User: Which surface of threonylcarbamoyl-AMP synthase from Shewanella amazonensis does this nanobody cover?

Target: MLQVTPSQISGIIESGGVVAYPTEAVYGLGCDPDNDTAIQKLLAVKQRPWEKGLILIASSFDQLKPYIDLSRVTEAQLQAAFDKWPGPFTFVIPAKADVSPMLRGCFDTIAVRVSAHQDVRAMCYACQKPLVSTSANLAGEQPALTLAEVQTQLGDKIDAVVLGALGQSCQPSTIIDIQTGHIFRQG

Starting nanobody: EVQLVESGGGLVQPGGSLRLSCAASGFLFRFYSMSWVRQAPGKGLEWVATIFSEDGSTDYVDSVQGRFTISRDNAKKSLYLQMNSLRAEDTAVYYCARIIYNPRRRRFDIDKRGQGTLVTVSS

This is the structural model for those sequences.
Amino acid sequence: MLQVTPSQISGIIESGGVVAYPTEAVYGLGCDPDNDTAIQKLLAVKQRPWEKGLILIASSFDQLKPYIDLSRVTEAQLQAAFDKWPGPFTFVIPAKADVSPMLRGCFDTIAVRVSAHQDVRAMCYACQKPLVSTSANLAGEQPALTLAEVQTQLGDKIDAVVLGALGQSCQPSTIIDIQTGHIFRQG
Amino acid sequence: EVQLVESGGGLVQPGGSLRLSCAASGFLFRFYSMSWVRQAPGKGLEWVATIFSEDGSTDYVDSVQGRFTISRDNAKKSLYLQMNSLRAEDTAVYYCARIIYNPRRRRFDIDKRGQGTLVTVSS
């Protein structure tokens, strides 16, 4: 497992690598959202069924727009997301039809977030694309909170860890359905 | 139906000013980054300026930096280009463009553009 800065991660992502990185509350695990082989590798590490889908985390809404079907969203619904972003809020939004099932799961929606976390933003900027996001843990284990925990739990299963600090949150992001306002998870 | 309709072009002397407008309809204008692009006679398309939807930040090609200002009015669903200190080399058809990020190419692509408005800078 390599230890890298946010600006050094783009080559690893382009090569289909699976990486751990600090987020607001816990370490996240991510890869290239446009590389199904990389997503399958990430899912295997977590023993996560593809049907559950994954979150995209980005530095800007422009990075997320290619994955989203805005024709199925009203201006008021989208404004509600913009009132929360950048921030620890994930919205479940209608997905474009060509978004990989490995990413959206068995749903016609996709979970997305524009992060305020400095290192997450730096990584997405360096990669010039969003990243897959899920908690950095093996199945049944707690999410890693430190570099040492990432090394212990995941060090022989992933390609890199991004150096940095967790954010100020004690909780994972709030997850909201953009069309209904239903809260799937209160952060 | 997505439509972009440019206006405000015309003949102007070197050193003069023009303000281009673009009326947008058929999409959630507020949430799209927008660009002006131009095509000089016998040349390909050249990117001129972008205004980003999320934070309203702007970016310009070096040759127009300091002379042109891109702006938008989300309530009127309109995009503008204020062109000052015009030069003969600015002569082109100017297009309003809706852009979408292409993560595979790591650049913005033009998703939709209008018919254009002609700007001629000549004595």

Expert: It covers a largely helical patch and neighboring loops. CDR1 lies against target Lys65, Leu70, Glu75, Leu78 and Phe82, and CDR2 meets target Ser60 and Phe61. CDR3 reaches target Glu14, Asp34, Tyr67, Gln128 and Lys129, and all three loops approach target Asp62. Numbering is sequential along each chain, not an antibody scheme. All structures and binding outcomes here are computed, not measured.

User: If E54D is made, does binding suffer?

Expert: No, predicted binding improves slightly, making this the running best. Binder Asp54 keeps the glutamate's contact with target Ser60 and its hydrogen bond to the Phe61 backbone, and now also rests against Phe61. The shorter side chain may fit more snugly, despite the nearby negative charge of target Asp62.

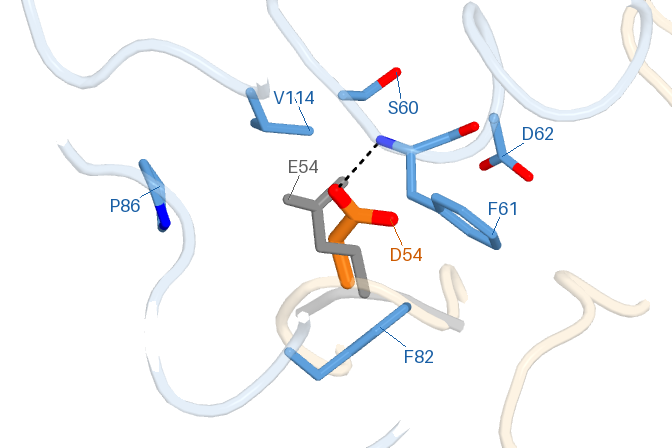
E54D beside target Ser60, Phe61 and Asp62, with the old side chain gray, the new one orange and target residues blue. Only one of the repeated predictions is pictured each time, with dashes for its possible hydrogen bonds; the text counts only contacts that most of the models share.

User: Is the L28K, F31Y, S53E mutant worth synthesizing for tighter binding?

Expert: No, it is predicted to bind far worse, with no reliable placement. Binder Phe31 normally nestles among target Glu75, Leu78, Gln79 and Phe82, where an added hydroxyl may not fit. Binder Glu53 could also repel target Asp62, but the edits cannot be separated here.

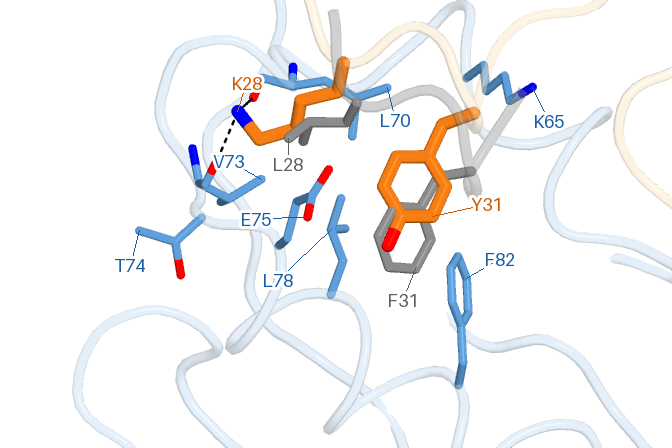
F31Y and L28K with target Lys65, Glu75, Leu78 and Phe82.

User: Does the nanobody bind better or worse after S53N?

Expert: Worse, by prediction. Binder Ser53 only grazes target Asp62, Lys65 and Phe82, and asparagine does likewise while also brushing Phe61. These contacts do not explain the decline.

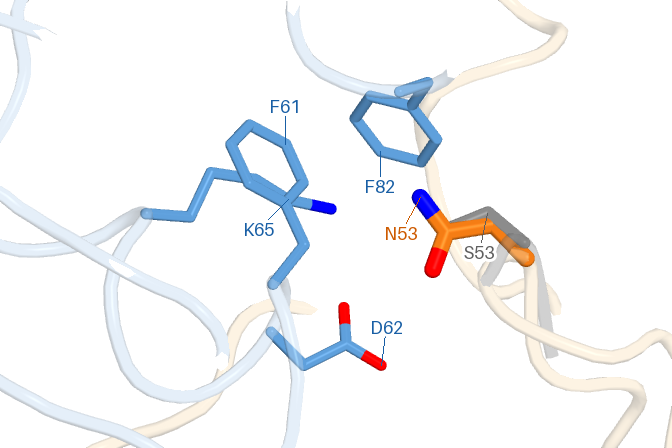
S53N with target Phe61, Asp62, Lys65 and Phe82.

User: Is it true, as my colleague thinks, that D111E binds more poorly than the running best?

Expert: Yes, predicted binding is weaker. Neither acid at binder position 111 makes lasting contact with the target, yet binder Tyr32 loses its packing against target Lys65 and Leu70. That suggests an indirect effect through loop shape.

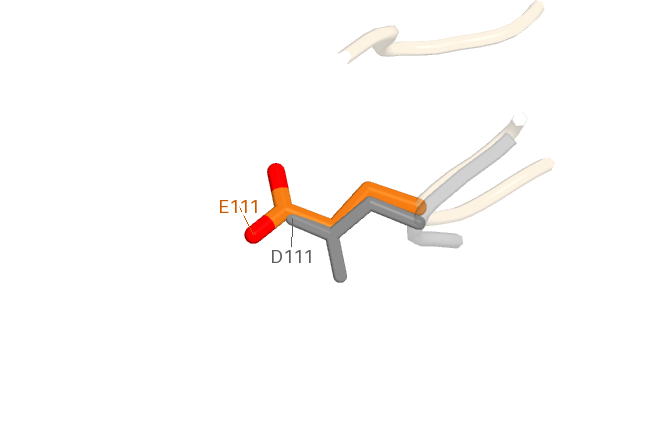
D111E, with no target residue near enough to draw.

User: What do you expect D54I, I100D and R104N to do together?

Expert: I expect much weaker binding. The nanobody shifts, and its residue 54 trades the hydrogen bond to target Phe61 for nonpolar contacts with Phe82, Trp85, Pro86 and Val114. Binder residue 104 lets go of target Asp34, while the new Asp100 merely skims target Lys65. The added packing apparently cannot offset the other changes.

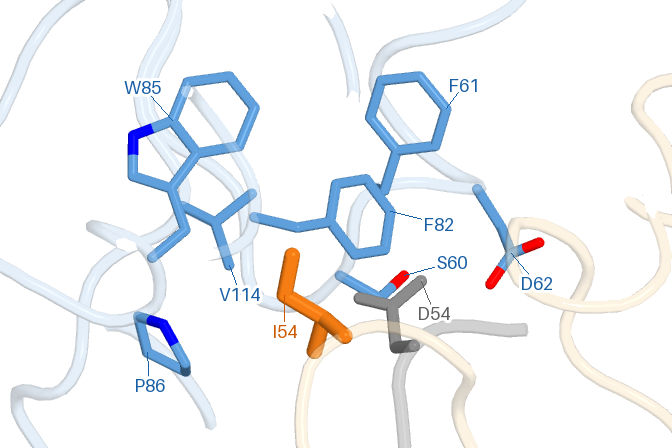
D54I with target Phe61, Phe82, Trp85, Pro86 and Val114.

User: Does the S53T, P103T, I110L mutant bind less well than the running best?

Expert: No, it is predicted to bind better, and all three edits carry forward. Binder Pro103 lies against target Pro66, Tyr67 and Lys129. Threonine keeps the latter two contacts and adds hydrogen bonds to target Asp34 and Tyr67, which proline's side chain cannot make. This plausibly drives the gain, since binder Thr53 touches only lightly and Leu110 has no stable contact, but no mutant isolates it.

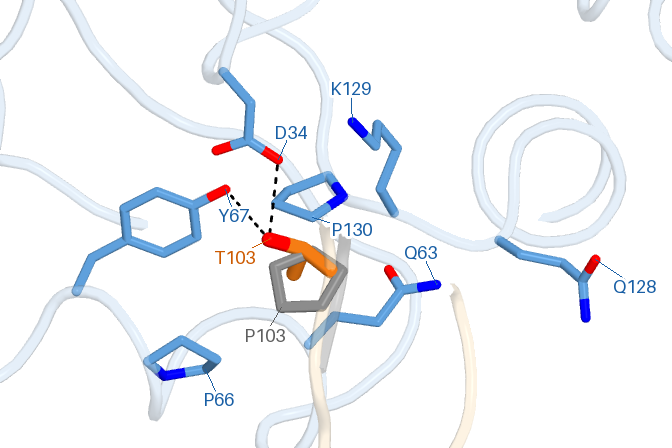
P103T with target Asp34, Pro66, Tyr67 and Lys129.

User: If T103Y and R106K are made, does binding suffer?

Expert: Yes, predicted binding suffers greatly. Binder Tyr103 leans on target Asp34, Pro66 and Tyr67 without threonine's hydrogen bonds. Binder Lys106 preserves arginine's salt bridge to target Glu14, so the tyrosine seems the likelier cause.

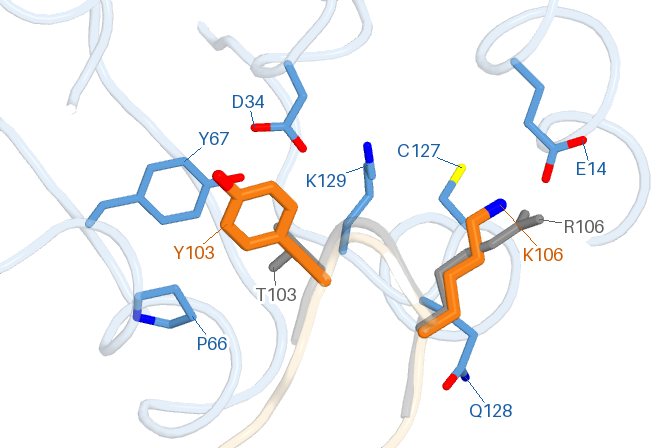
T103Y and R106K with target Glu14, Asp34, Tyr67 and Gln128.

User: For tighter binding, is L28K with T53D and T103H worth making?

Expert: No, modelled binding is far worse, and the nanobody's position becomes uncertain. Binder Asp53 may repel target Asp62, and histidine may be unable to reproduce threonine's hydrogen bonds to target Asp34 and Tyr67.

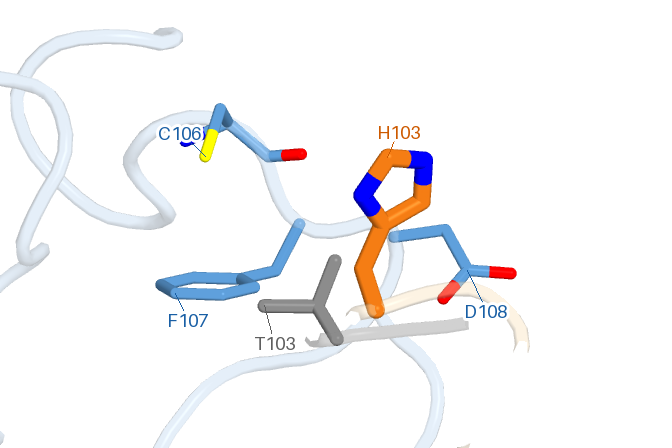
T103H with target Cys106, Phe107 and Asp108, the old and new binders superposed.

User: Is binding better or worse after Y101F?

Expert: Neither, it is predicted to be similar, so the running best keeps Tyr101. Phenylalanine loses the hydrogen bond to the target Gln128 backbone but still sits against Asp62, Gln63 and Gln128. The hydroxyl appears dispensable.

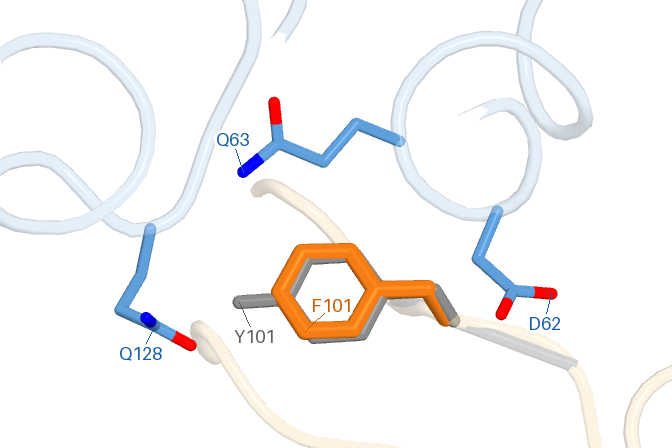
Y101F with target Asp62, Gln63 and Gln128.

User: My colleague thinks Y101R weakens binding. Is that so?

Expert: Yes, the predicted loss is large, and no dependable complex emerges. Arginine might look suited to target Asp62, but with tyrosine and phenylalanine both tolerated, binder position 101 seems to rely on an aromatic ring's packing.

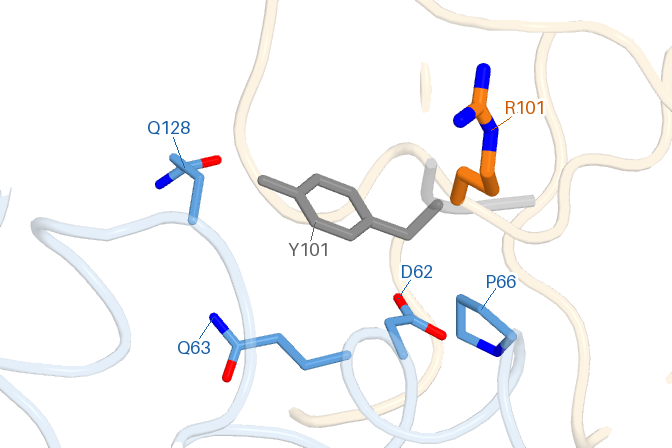
Y101R with target Asp62, Gln63, Pro66 and Gln128.

User: What should L28K and Y32F do to binding, if anything?

Expert: They slightly strengthen predicted binding, and both join the running best. Binder Leu28 contacts target Glu75, whereas lysine also lies along Thr74 and Leu78 and hydrogen-bonds to the backbones of Leu70 and Val73. Its long chain can pack while its amine reaches carbonyl oxygens. Binder Phe32 retains tyrosine's contacts with target Lys65 and Leu70. Neither edit is tested alone, but the earlier losses involving L28K probably stem from its companions.

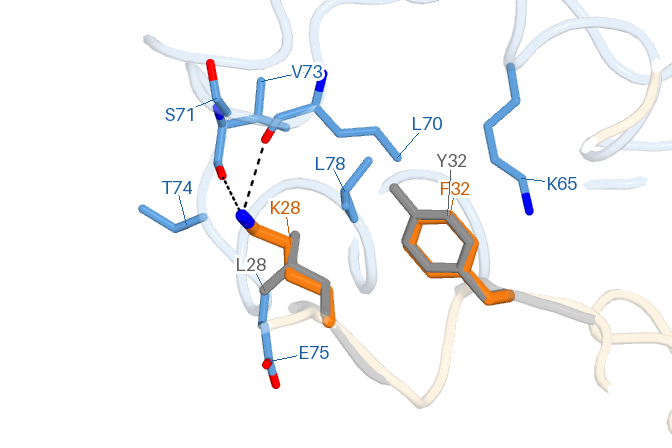
L28K and Y32F with target Lys65, Leu70, Val73 and Glu75.

User: Does the F31N, F32W, D54Y mutant bind less well than the running best?

Expert: Yes, far less well in the prediction, which gives no trustworthy arrangement. Asparagine removes the binder ring that meets target Leu78 and Phe82, while the other edits enlarge residues already touching the target. Any of these could be responsible.

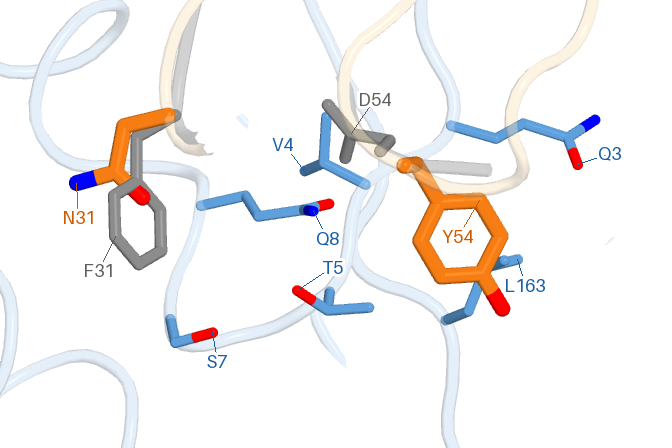
D54Y and F31N with target Gln3, Val4, Thr5 and Leu163, the binders superposed.

User: If F52R is made, does binding suffer?

Expert: Yes, predicted binding falls sharply, leaving no well-defined complex. Binder Phe52 only brushes target Asp62, so direct contact explains little. Its ring may instead support the binding loops.

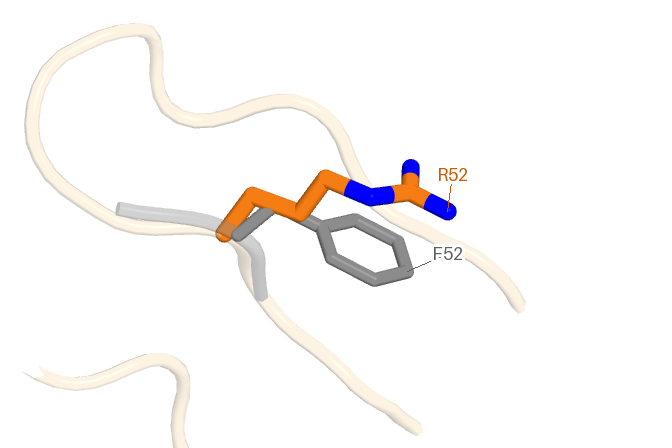
F52R with the binders superposed and no target residue near enough to draw.

User: Is F31Y combined with F52R worth synthesizing?

Expert: No, it is expected to bind far worse, again without a credible placement. F52R does that alone, so this says little about how binder Tyr31 suits target Leu78 and Phe82.

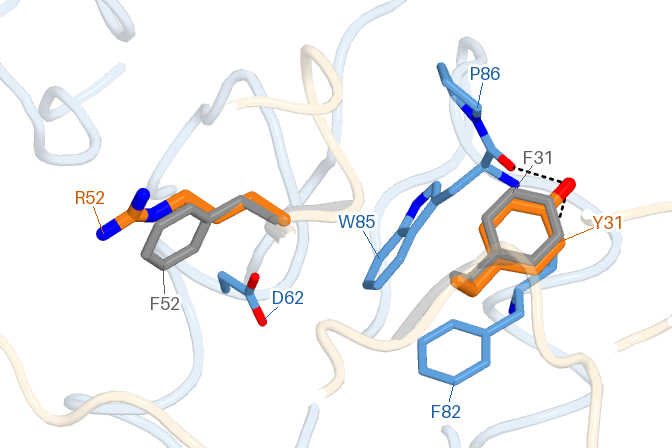
F31Y and F52R with target Asp62, Phe82, Trp85 and Pro86, the binders superposed.

User: Is binding better or worse after R30A and D54H?

Expert: Neither, computed binding is about the same, and the edits are not kept. Binder Ala30 loses most of arginine's contact with target Phe82. Binder residue 54 leaves target Ser60 and Phe61 for Phe82 and Trp85, packing against both and hydrogen-bonding to their backbones. The edits may each be neutral or may cancel.

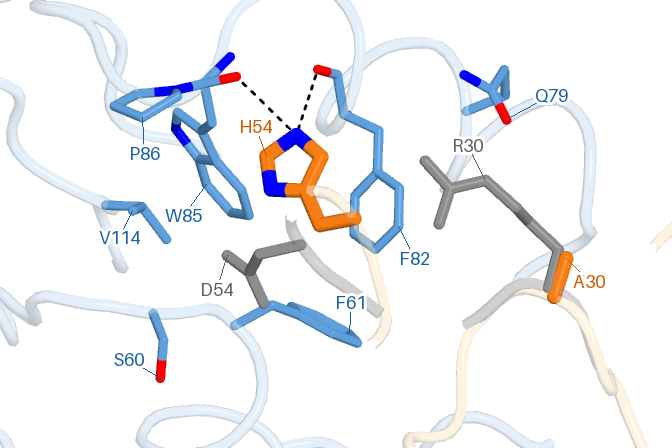
D54H and R30A with target Phe61, Gln79, Phe82 and Trp85.

User: My colleague expects poorer binding from F32E, S33K and T103S together. Do you agree?

Expert: Yes, predicted binding is much poorer, and the binding geometry is unresolved. Glutamate replaces a binder ring with a charge beside nonpolar target Leu70. Lysine may be too long where binder Ser33 hydrogen-bonds to target Asp62, despite the complementary charge. Serine at least keeps a hydroxyl at binder position 103, though its own effect is unknown.

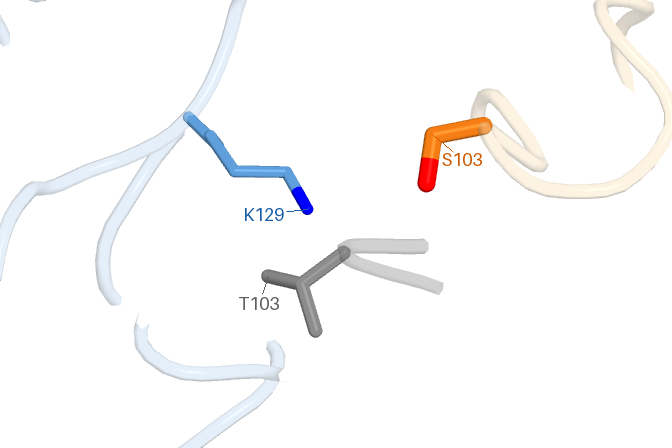
T103S with target Lys129, the binders superposed.

User: What do you expect from F32Q with T103W?

Expert: A large drop in predicted binding, with no convincing fit. Glutamine gives up the aromatic surface facing target Lys65 and Leu70, and tryptophan may crowd the spot where threonine bonds to target Asp34 and Tyr67.

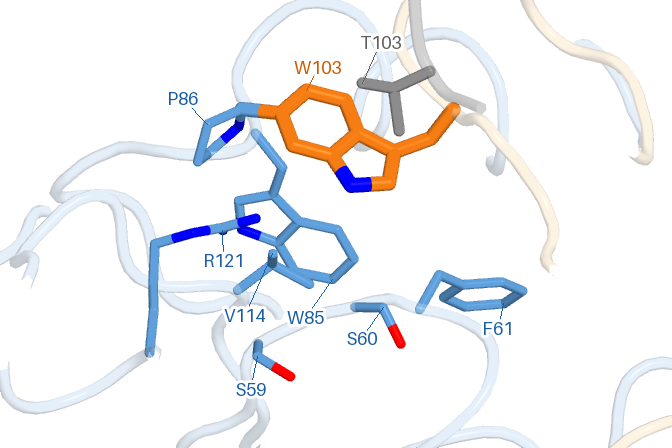
T103W with target Ser60, Phe61, Trp85 and Arg121, the binders superposed.

User: Does the F31Y, D54T, F108R mutant bind less well than the running best?

Expert: Yes, it is modelled to bind far less well. Binder Tyr31 gains hydrogen bonds to target Gln79, binder Thr54 reaches the nonpolar patch around target Trp85, and binder residue 108 moves from target Asp62 to Tyr125. Meanwhile, binder Lys28 loses its bonds to the target Leu70 and Val73 backbones. The new contacts seem a poor exchange for the old.

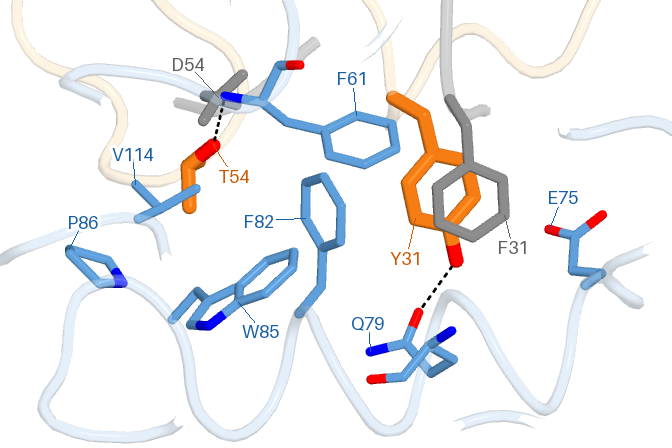
F31Y and D54T with target Phe61, Gln79, Phe82 and Trp85.

User: If F31Y and T103Y are made, does binding suffer?

Expert: Yes, predicted binding suffers badly, and the nanobody cannot be placed reliably. Binder Tyr31 adds a hydroxyl near target Leu78 and Phe82, and Tyr103 probably forfeits threonine's hydrogen bonds again. Every mutant carrying either edit fares far worse, though neither appears alone.

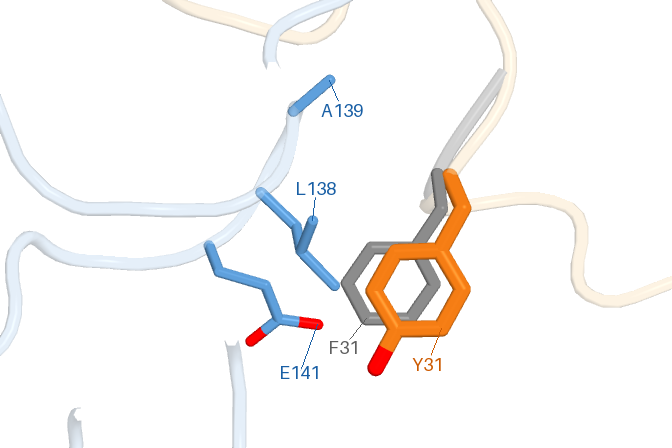
F31Y with target Leu138, Ala139 and Glu141, the binders superposed.

User: Which design is best overall, and what does this target want?

Expert: The best carries L28K, Y32F, S53T, E54D, P103T and I110L. It is predicted to bind far better than the start, with a confidently modelled interface.

Final nanobody: EVQLVESGGGLVQPGGSLRLSCAASGFKFRFFSMSWVRQAPGKGLEWVATIFTDDGSTDYVDSVQGRFTISRDNAKKSLYLQMNSLRAEDTAVYYCARIIYNTRRRRFDLDKRGQGTLVTVSS

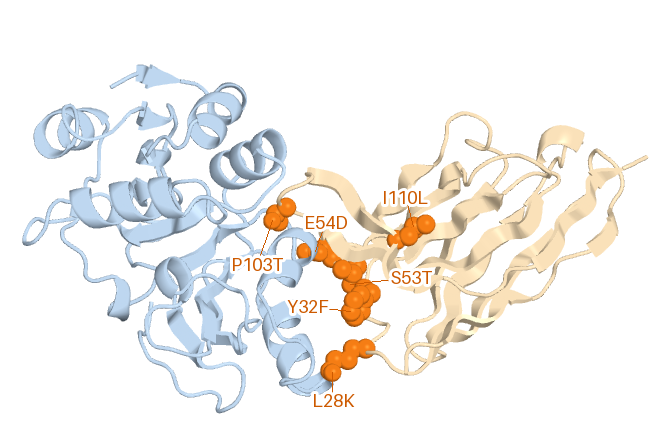
The final complex, with the target pale blue, the binder pale orange and side chains that differ from the start as orange spheres.

In CDR1, the predictions favor Phe31 against target Leu78 and Phe82, phenylalanine or tyrosine at binder position 32 against target Lys65 and Leu70, and a small Ser33 bonded to target Asp62. Binder Lys28 adds hydrogen bonds to the target backbone, and the nanobody's framework Lys77 pairs with target Glu75.

In CDR2, they favor keeping Phe52, with serine or threonine at position 53. Aspartate at binder position 54 slightly outdoes glutamate beside target Phe61, and histidine is tolerated alongside R30A.

In CDR3, they favor an aromatic ring at position 101 and a compact hydrogen-bonding threonine at 103, facing target Asp34 and Tyr67. Binder Arg104 also holds target Asp34, binder Arg106 pairs with target Glu14, and binder Phe108 covers target Asp62.

They disfavor arginine at binder positions 52 and 101, asparagine at 53 and glutamate at 111. With less certainty, because the evidence comes from combined edits, they also argue against replacing binder Phe31 or putting a bulky aromatic side chain at 103.